# Fitting an antibody to a mixed helix and strand surface

The site on UPF0102 protein A3850_016365, from Lewinellaceae, posed a problem of mixed chemistry. Its helices, strands and loop placed nonpolar side chains among amides, charges and backbone groups. Covering nonpolar surface is generally favorable, but a buried polar group needs a partner to replace the water it loses.

Target sequence: MKDSQQTGQLGEAIAEGYLHQRGFTIVESSYRYRRAEIDLIALKDETYYFIEVKTRRGLGHGHPTVAFTDAKKKLLAKAAAHFMYTANHEGAFRFDVISIVLHPNGQYDLEHLEDAFFPGLH

Starting antibody Fv: VH: DVQLVESGGGLVQPGGSRKLSCAASGFTLSSYSMHWVRQAPEKGLEWVAYINYVGNSKYYADTVKGRFTISRDNPKNTLFLQMTSLRSEDTAMYYCARLFLREGYVYFYLDVWGAGTTVTVSS VL: DIQLTQSPASLAVSLGQRVTISCRASESLSDDFYNSLQWYQQKPGQPPKLLIYAASNLESGVPARFSGSGSGTDFSLNIHPVEEDDIAMYFCQQIFVNRLTFGGGTKLEIK

The two are predicted to dock like this:
């Protein structure tokens, strides 16, 4: 009934485990800057990864909107720029999406969409 | 081998303070969320506190809120429990435990436990 | 918070008999997508050891005479046949990410 919050918590926990198993160091979760929120910020090989986690249930689902609006992309880019400025980072970065579909009996499928968009920081 | 070792227990007076340590070896602590669990003499297990991977999300049992603080020093592979305003009800064996999430499934459980450290609060 | 009620609080059985330990939750621990109840064994002087995860899955190295069942609010741990090595406390536990609750425990003795 109030399962959307639980679904999001599961998805974030799954994404964190996935990233750790692949050599990422998670440096922030739920990073907020003004009105923007980045779900996870990870570091691997001197590259920062700004990660959006999308989680849904596989049964009886409506078709979710998977694309980011231009407004959402601009908000995410602003928050990422702020993070990199405060971290004194001028090197590589990437925006990724981790998409998770929960199935019955505690199983899930995970897709890591690398380089899901380029925000055009100008 | 994977191991957790608690330390810092002992005798303390009511109202006192104590900081427990949990040293991890055989694995990288920053890859796991962690819990503290306690067990009073001849009693059951009671969850105490949770801390996530990076240490920016913490939760406490109602019985210890405002008095206990969980923290971690990931570079030193160490978890802590700072206890203040101790009461006789806090007398227990304190365990640290590692939260495991099974890949491919949403199954959570505490897969590695330390041997515990005893805190005795005597009136 | 979710509360877990175990019964019985203690029991004594003869070697070779069947034991059933009950755990009842104050709200459902499962839906179509997950089932979040574990069973732990704690022998005297030792930390707890995982037996069963997600209600019915045996942890590696746990003897097949242990089994778990249940969903929603009602769960059971079964031991058959009981052996002397099974003298211990048994705890059910729910966990969902950062929420964690233990049952009150069940002491098993051999008469």
């Amino acid at each position: 009934m109030k399962d959307s919050q639980q679904t999001g918590q599961l998805g974030e926990a799954i994404a964190e485990g996935y990233l750790h198993q692949r050599g990422f160091t998670i440096v922030e979760s739920s990073y907020r800057y003004r009105r923007a929120e980045i779900d996870l910020i990870a570091l691997k090989d001197e590259t920062y990864y700004f990660i959006e986690v999308k989680t849904r249930r596989g049964l009886g689902h409506g078709h979710p909107t998977v694309a980011f609006t231009d407004a959402k992309k601009k908000l995410l880019a602003k928050a990422a720029a702020h993070f990199m400025y405060t971290a004194n980072h001028e090197g590589a970065f990437r925006f990724d999406v981790i998409s998770i579909v929960l199935h019955p009996n505690g199983q899930y499928d995970l897709e890591h969409l690398e380089d899901a968009f380029f925000p055009g920081l100008h | 081998d994977v191991q957790l070792v608690e330390s810092g227990g002992g005798l303390v007076q009511p109202g006192g303070s104590r900081k427990l340590s949990c040293a991890a070896s055989g694995f990288t602590l920053s890859s796991y969320s962690m819990h503290w669990v306690r067990q009073a003499p001849e009693k059951g297990l009671e969850w105490v506190a949770y801390i996530n991977y990076v240490g920016n999300s913490k939760y406490y049992a109602d019985t210890v809120k405002g008095r206990f603080t969980i923290s971690r020093d990931n570079p030193k592979n160490t978890l802590f429990l700072q206890m203040t305003s101790l009461r006789s009800e806090d007398t227990a064996m304190y365990y640290c435990a590692r939260l495991f999430l099974r890949e491919g499934y949403v199954y959570f459980y505490l897969d590695v436990w330390g041997a515990g450290t005893t805190v005795t609060v005597s009136s | 918070d979710i509360q877990l009620t175990q019964s019985p609080a203690s029991l004594a059985v003869s070697l070779g008999q069947r034991v059933t330990i009950s755990c009842r939750a104050s709200e459902s621990l499962s839906d179509d997508f997950y089932n979040s109840l574990q069973w732990y064994q704690q022998k005297p002087g030792q930390p707890p050891k995982l037996l069963i995860y997600a209600a019915s899955n045996l942890e590696s190295g746990v003897p097949a005479r242990f089994s778990g069942s249940g969903s929603g609010t009602d769960f059971s741990l079964n031991i058959h046949p009981v052996e002397e090595d099974d003298i211990a406390m048994y705890f059910c536990q729910q966990i969902f990410v950062n929420r964690l609750t233990f049952g009150g425990g069940t002491k098993l003795e051999i008469k």

All structures and binding effects here were computed, and only experiments could confirm them. Binder residues are marked VH or VL and numbered sequentially along each chain; unmarked residues belong to the target. Each trial started from the running best, and its changes were carried forward only if it came out ahead.

## Trial 1

VH Tyr53Trp, VH Gly104Asn and VH Val106Ile enlarged three contact residues. The tyrosine had rested on Glu16, the glycine had hydrogen-bonded to Tyr108, and the valine had covered Leu10 and Ile14 while pairing backbones with Gly106.

The modelled interface deteriorated. Those contacts all survived, and the tryptophan added His20 and Ile26, so the contacts did not explain the setback.

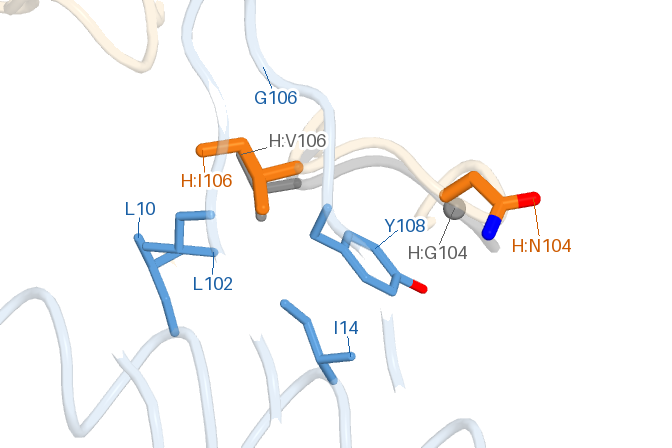
VH Val106Ile and VH Gly104Asn near Leu10, Ile14 and Tyr108, with old side chains gray, new ones orange and target residues blue. Dashes in these pictures mark polar contacts in a single prediction; the description keeps to bonds found in a majority of the models.

## Trial 2

VH Ser30Glu replaced a serine that grazed His20, and VH Val106Gly removed the side chain lying on Leu10 and Ile14.

The pair was expected to reduce affinity. The glutamate only brushed Thr25. The glycine kept the backbone bond to Gly106 without the packing, and VL Asp31 lost its salt bridge to Arg57. Glycine may have left the VH CDR3 loop too flexible.

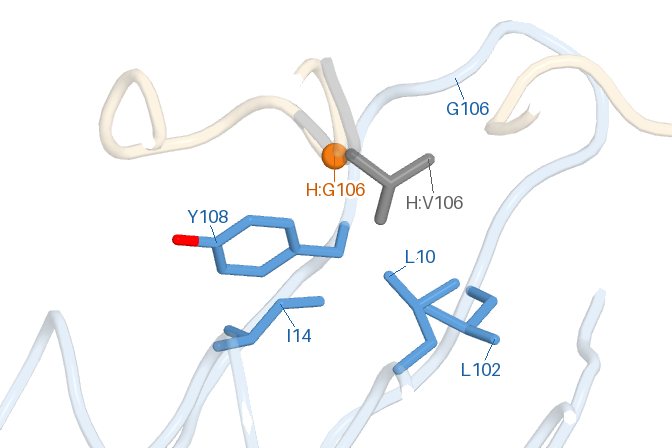
VH Val106Gly beside Leu10, Ile14 and Gly106.

## Trial 3

VH Ser30Gln altered the same peripheral serine, while VL Tyr34Thr replaced a residue that hydrogen-bonded to Gln6 and leaned on Leu10.

Predicted binding was essentially unchanged, and the running best stood. The glutamine skimmed Thr25 and Ile26, and the threonine made no lasting contact. It was unclear why losing the tyrosine's interactions carried no net cost.

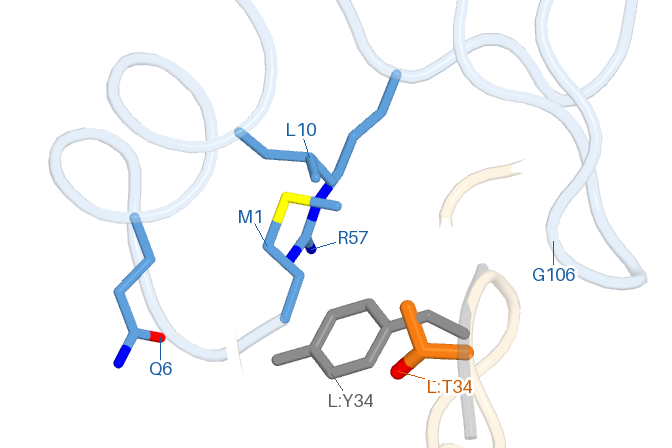
VL Tyr34Thr near Gln6 and Leu10.

## Trial 4

VH Phe100Leu changed a residue with no stable target contact, and VH Val106Gly again stripped the side chain facing Leu10 and Ile14.

This variant came out far behind in the prediction and could not be placed reliably on the target. The phenylalanine may have supported the loop from within, though its role was not isolated.

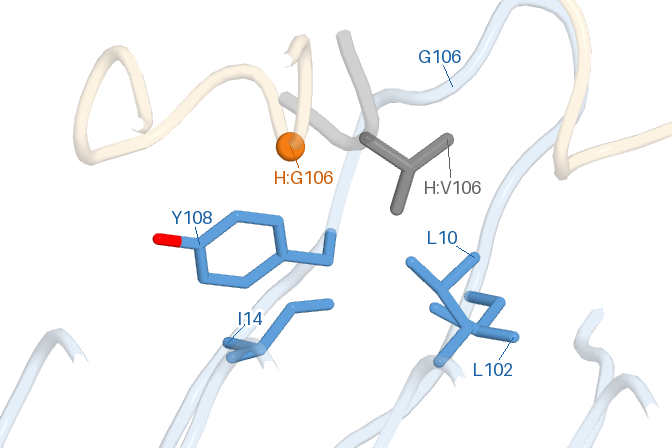
VH Val106Gly with Leu10, Ile14 and Leu102.

## Trial 5

VH Asn56Gly removed a hydrogen-bond partner of Ser29, and VH Val106Asp put a charge where valine had met Leu10 and Ile14. VL Phe33Gly deleted a ring lying against Arg57, Leu59, Leu102, His103 and Pro104.

Together they were predicted to diminish binding greatly. No dependable binding geometry emerged. Burying a carboxylate against nonpolar residues was probably costly, but either glycine could also have contributed.

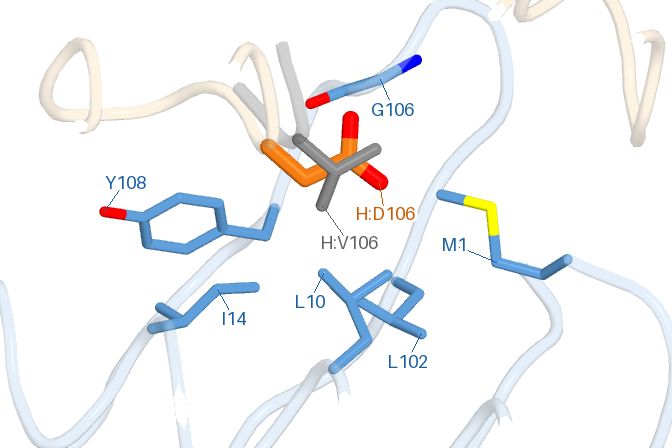
VH Val106Asp near Leu10 and Ile14.

## Trial 6

VH Tyr105Val and VL Phe96Ile exchanged rings for branched side chains. The tyrosine had lain along Gly106 and Gln107, the phenylalanine against Gln6, Gln9 and Leu10.

The design fell behind in the prediction. Its placement was too uncertain for contacts to be read, leaving the cause open.

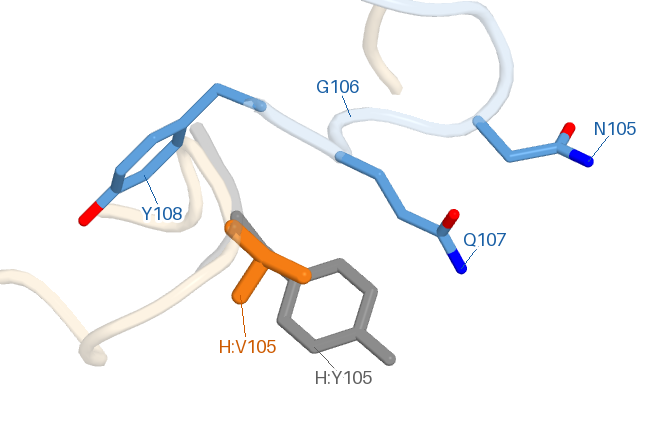
VH Tyr105Val beside Gly106 and Gln107.

## Trial 7

VH Ser31Gly trimmed a residue touching His20, and VH Phe108Leu shrank one covering Leu10 and Ala13.

The modelled interface improved, and both changes entered the running best. The glycine now only grazed His20 and the leucine Leu10, while VL Asp31 and VL Phe96 gained contact with Met1. Less bulk may have let the antibody settle differently, although neither change could be credited alone.

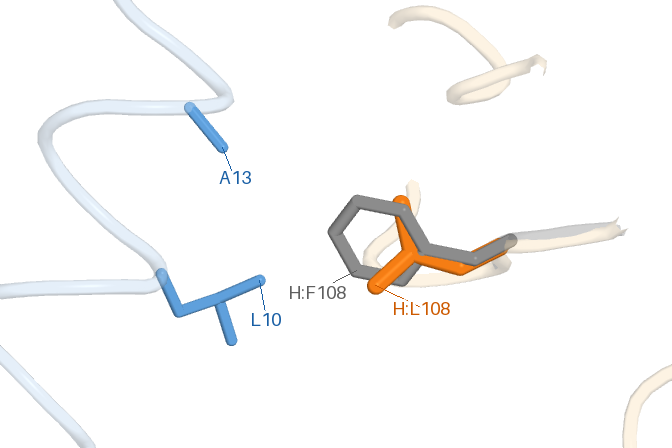
VH Phe108Leu next to Leu10 and Ala13.

## Trial 8

VH Gly31Ser restored serine where glycine brushed His20, VH Glu103Asp shortened the salt-bridge partner of Arg22, and VL Val97Ile enlarged a residue resting on Gln9.

The expected effect was reduced affinity. The serine hydrogen-bonded to His20 and the isoleucine stayed on Gln9, but the aspartate merely skimmed Gln21 and Tyr108. One methylene shorter than glutamate, it apparently could not reach Arg22, a plausible cause of the decline.

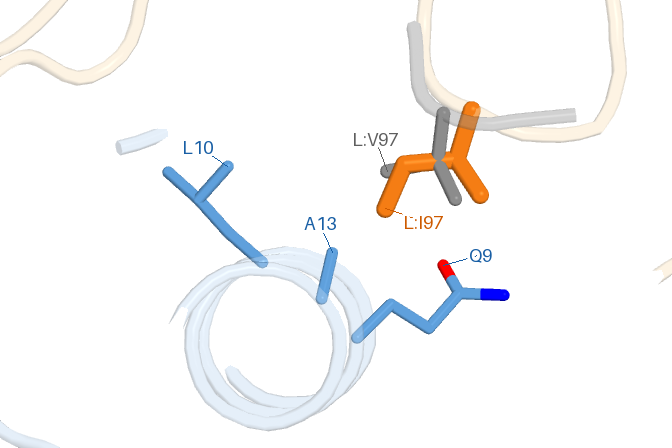
VL Val97Ile near Gln9, Leu10 and Ala13.

## Trial 9

VH Ser33Ile changed a residue without steady contact. VH Leu101Ile reshaped one lying on Ala13 and Ile14, and VH Val106Ala shortened one that by then touched Leu10 and Gly106.

The combination was predicted to boost binding and became the running best. VH Ile33 brushed Ala13, VH Ile101 sat against it, and VH Tyr53 gained a hydrogen bond to its backbone. VH Ala106 kept the backbone bond to Gly106. Alanine may have eased the fit against the helix without glycine's flexibility, but its share of the gain was unknown.

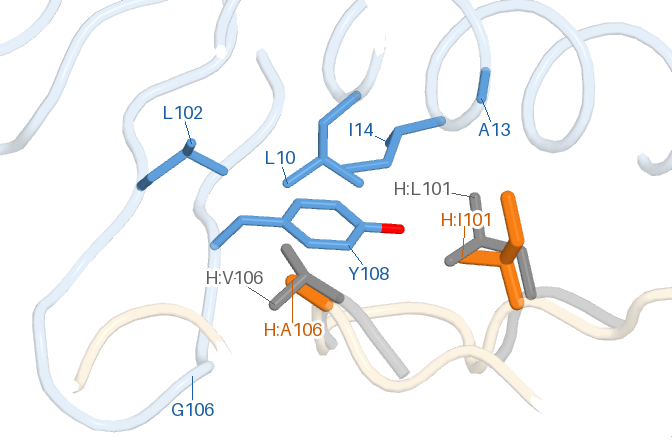
VH Val106Ala and VH Leu101Ile with Leu10, Ala13 and Ile14.

## Trial 10

VH Tyr53Ile replaced the residue bonded to Ala13 and resting on Glu16. It came with VH Tyr105Gly, at a contact with Gln107, and VL Val97Leu, at a contact with Leu10.

The modelled interface deteriorated sharply. The isoleucine retained only Glu16, the leucine met Gln9, and the glycine hardly touched the target. Neighboring VH Gly104 lost its backbone pairing with Tyr108, suggesting that consecutive glycines had loosened the loop.

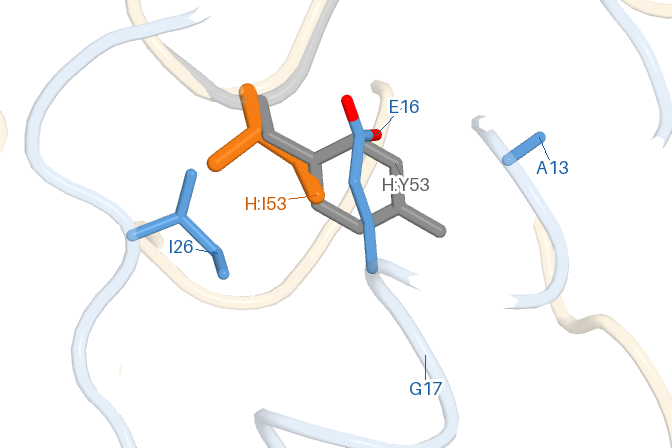
VH Tyr53Ile near Ala13, Glu16 and Ile26.

## Trial 11

VH Ala106Gly altered the backbone partner of Gly106. VL Phe33Gly removed the ring on Arg57, Leu102, His103 and Pro104, and VL Phe96Tyr added a hydroxyl to the ring on Met1 and Gln6.

The prediction put this design far behind, with no trustworthy arrangement of the complex. Glycines in two contacting loops may have cost both shape and packing.

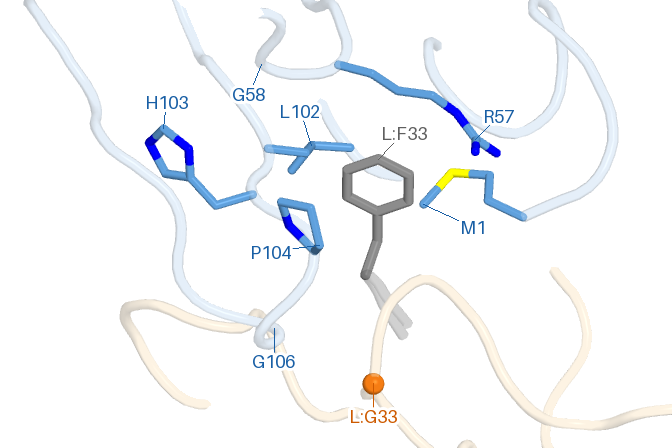
VL Phe33Gly laid onto the earlier design's pose, near Arg57, Leu102 and Pro104.

## Trial 12

VL Asp31Leu replaced a residue that formed a salt bridge with Arg57 and a hydrogen bond with Met1. VL Phe96Ile replaced the ring touching Met1 and Gln6.

Expected affinity stayed about level, and neither change was kept. The leucine grazed Asp3 and Arg57, the isoleucine held Gln6, and VL Val97 picked up Gln9. The salt bridge was perhaps worth little, as is common for ion pairs exposed to water.

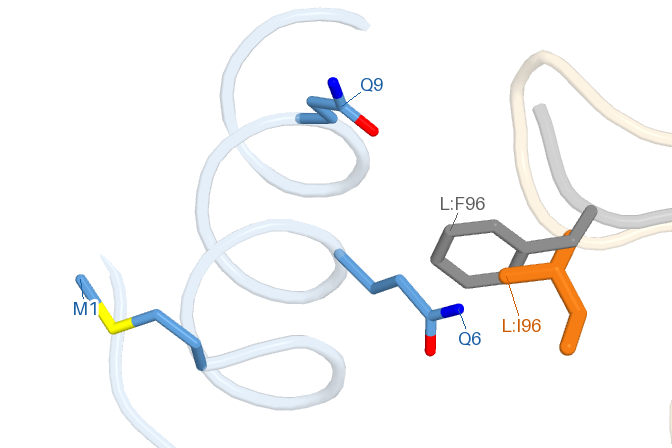
VL Phe96Ile beside Met1, Gln6 and Gln9.

## Trial 13

VH Tyr105Lys changed the residue on Gln107. VL Phe33Gly again removed the ring spanning Arg57 and Leu102 to Pro104, and VL Phe96Tyr modified the one on Met1 and Gln6.

These changes were expected to reduce affinity substantially. The lysine still met Gln107, but the new tyrosine scarcely reached Gln6. The glycine made backbone bonds to Pro104 and Gly106, while VH Tyr107 lost its bond to Asn105. The new bonds apparently could not repay the lost interactions.

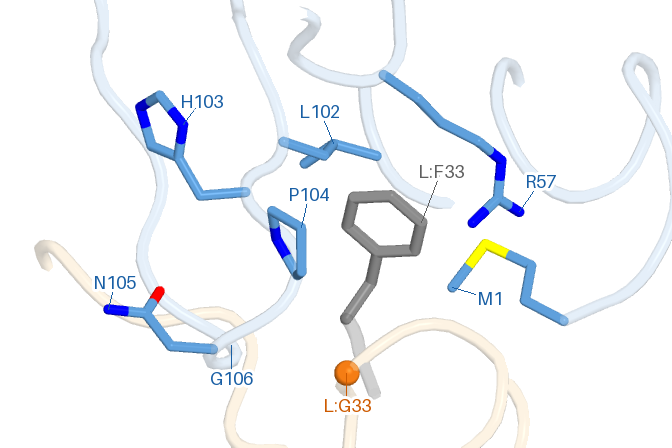
VL Phe33Gly with Arg57, Pro104 and Gly106.

## Trial 14

VH Tyr53Leu replaced the tyrosine on Ala13 and Glu16. VL Asp32Val removed a charge lightly touching the stretch from His103 to Gly106, and VL Phe96Trp enlarged the ring on Met1 and Gln6.

The variant came out ahead in the prediction, and all three changes were carried forward. The leucine lay on Glu16 and Ile26, and the valine on Gln6. The tryptophan covered Gln6 and Leu10 and hydrogen-bonded to the Gln6 backbone. Indole offers a broad face and an NH donor, which probably suited this partly polar helix, though any of the changes could have contributed.

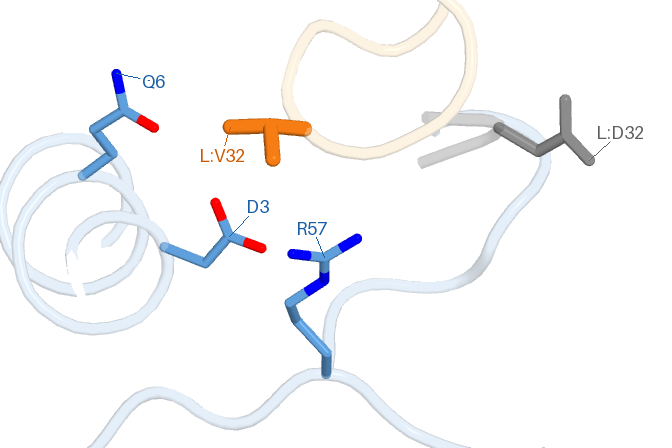
VL Asp32Val near Asp3, Gln6 and Arg57, with the old binder laid onto the new pose.

## Trial 15

VH Gly31Lys and VH Tyr32Thr changed two residues that skimmed His20. VH Val54Pro replaced one lying along Ile26, Val27 and Glu28.

Predicted binding diminished markedly. The lysine leaned on His20, the threonine had no steady partner, and the proline preserved the strand contacts. These contacts did not account for the drop; proline's constrained backbone or the missing ring might have disturbed the loops.

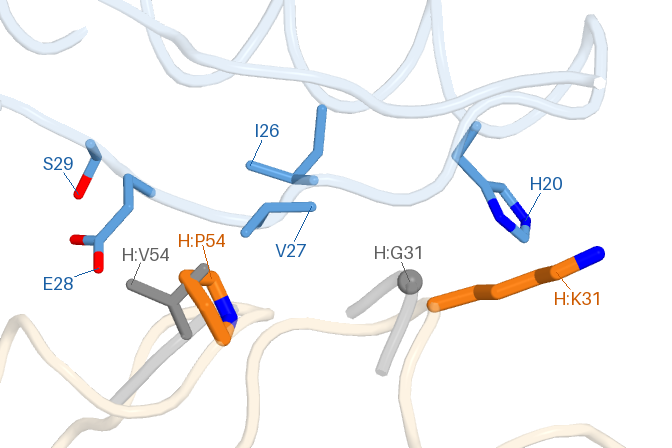
VH Val54Pro and VH Gly31Lys with His20, Ile26, Val27 and Glu28.

## Trial 16

VH Thr28Gln and VH Gly31Thr altered glancing contacts with His20. VL Tyr34Glu replaced a ring that now rested on Leu10, Pro104 and Gly106.

The modelled interface deteriorated severely. The new threonine hydrogen-bonded to His20, but neither the glutamine nor the glutamate held the target. Since VL Tyr34Thr had been tolerated in trial 3, the trouble may have been charge near a nonpolar patch, or a greater reliance on the ring in this later design.

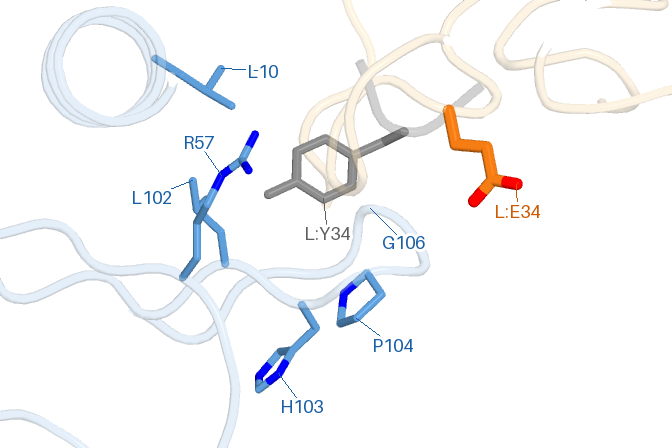
VL Tyr34Glu near Leu10, Pro104 and Gly106.

## Trial 17

VH Ile33Trp enlarged a residue grazing Ala13, VH Tyr105Ser removed the ring on Gln107, and VL Phe33Gln replaced a ring that by then only brushed Gln6.

A large reduction in affinity was expected. The tryptophan hydrogen-bonded to Glu16 and the serine stayed on Gln107, but the glutamine found no stable partner and VH Leu108 lost its packing against Leu10. Added bulk near the helix or the loss of either ring could have been responsible.

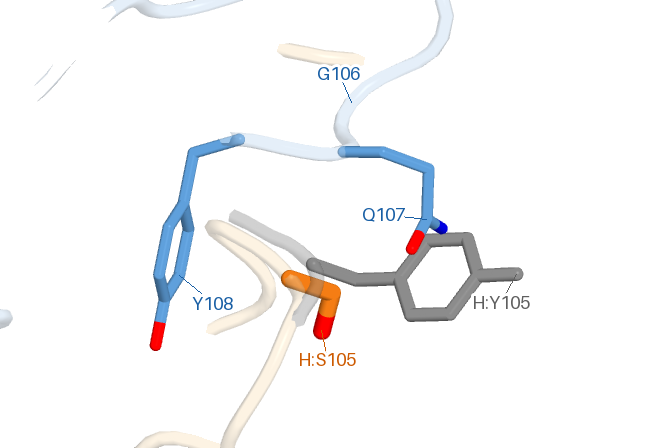
VH Tyr105Ser beside Gly106, Gln107 and Tyr108.

## The resulting design and what the target favored

The overall best came from trial 14 and stood far ahead of the start in the prediction. In VH it carried Ser31Gly, Ser33Ile, Tyr53Leu, Leu101Ile, Val106Ala and Phe108Leu; in VL it carried Asp32Val and Phe96Trp.

Final sequence: VH: DVQLVESGGGLVQPGGSRKLSCAASGFTLSGYIMHWVRQAPEKGLEWVAYINLVGNSKYYADTVKGRFTISRDNPKNTLFLQMTSLRSEDTAMYYCARLFIREGYAYLYLDVWGAGTTVTVSS VL: DIQLTQSPASLAVSLGQRVTISCRASESLSDVFYNSLQWYQQKPGQPPKLLIYAASNLESGVPARFSGSGSGTDFSLNIHPVEEDDIAMYFCQQIWVNRLTFGGGTKLEIK

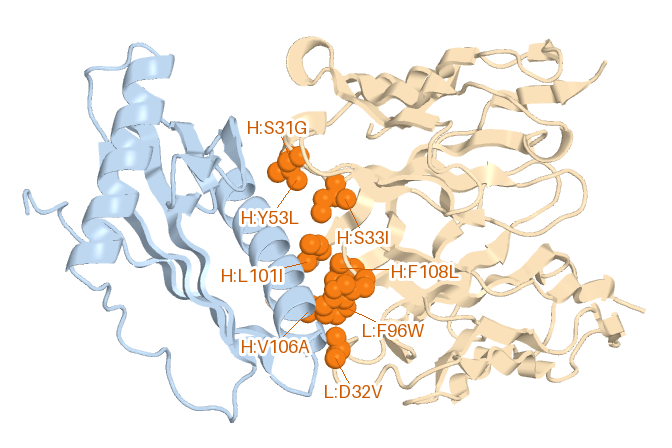
The final complex, with the target pale blue, the binder pale orange and side chains differing from the start as orange spheres.

The predictions favored a VH CDR3 loop fastened to the target's backbone, with VH Gly104 bonded to Tyr108, VH Ala106 to Gly106 and VH Tyr107 to Asn105. VH Tyr105 lay on Gln107, and VH Glu103 supplied an acid long enough to reach Arg22.

Around Leu10 and Ala13, they favored modest aliphatic side chains at VH 101, 106 and 108. Aromatic VL Tyr34 and VL Trp96, with VL Val32 and VL Val97, covered the helix at Gln6, Gln9 and Leu10. On the strand from Ile26 to Ser29, VH Leu53 and VH Val54 provided nonpolar packing, while VH Asn52 and VH Asn56 provided hydrogen bonds.

The predictions disfavored designs with glycine at VH 106, an acid there or at VL 34, a shorter acid at VH 103, or no ring at VH 105 or VL 33. Because every change was tried alongside others, these preferences applied most securely to the combinations tested.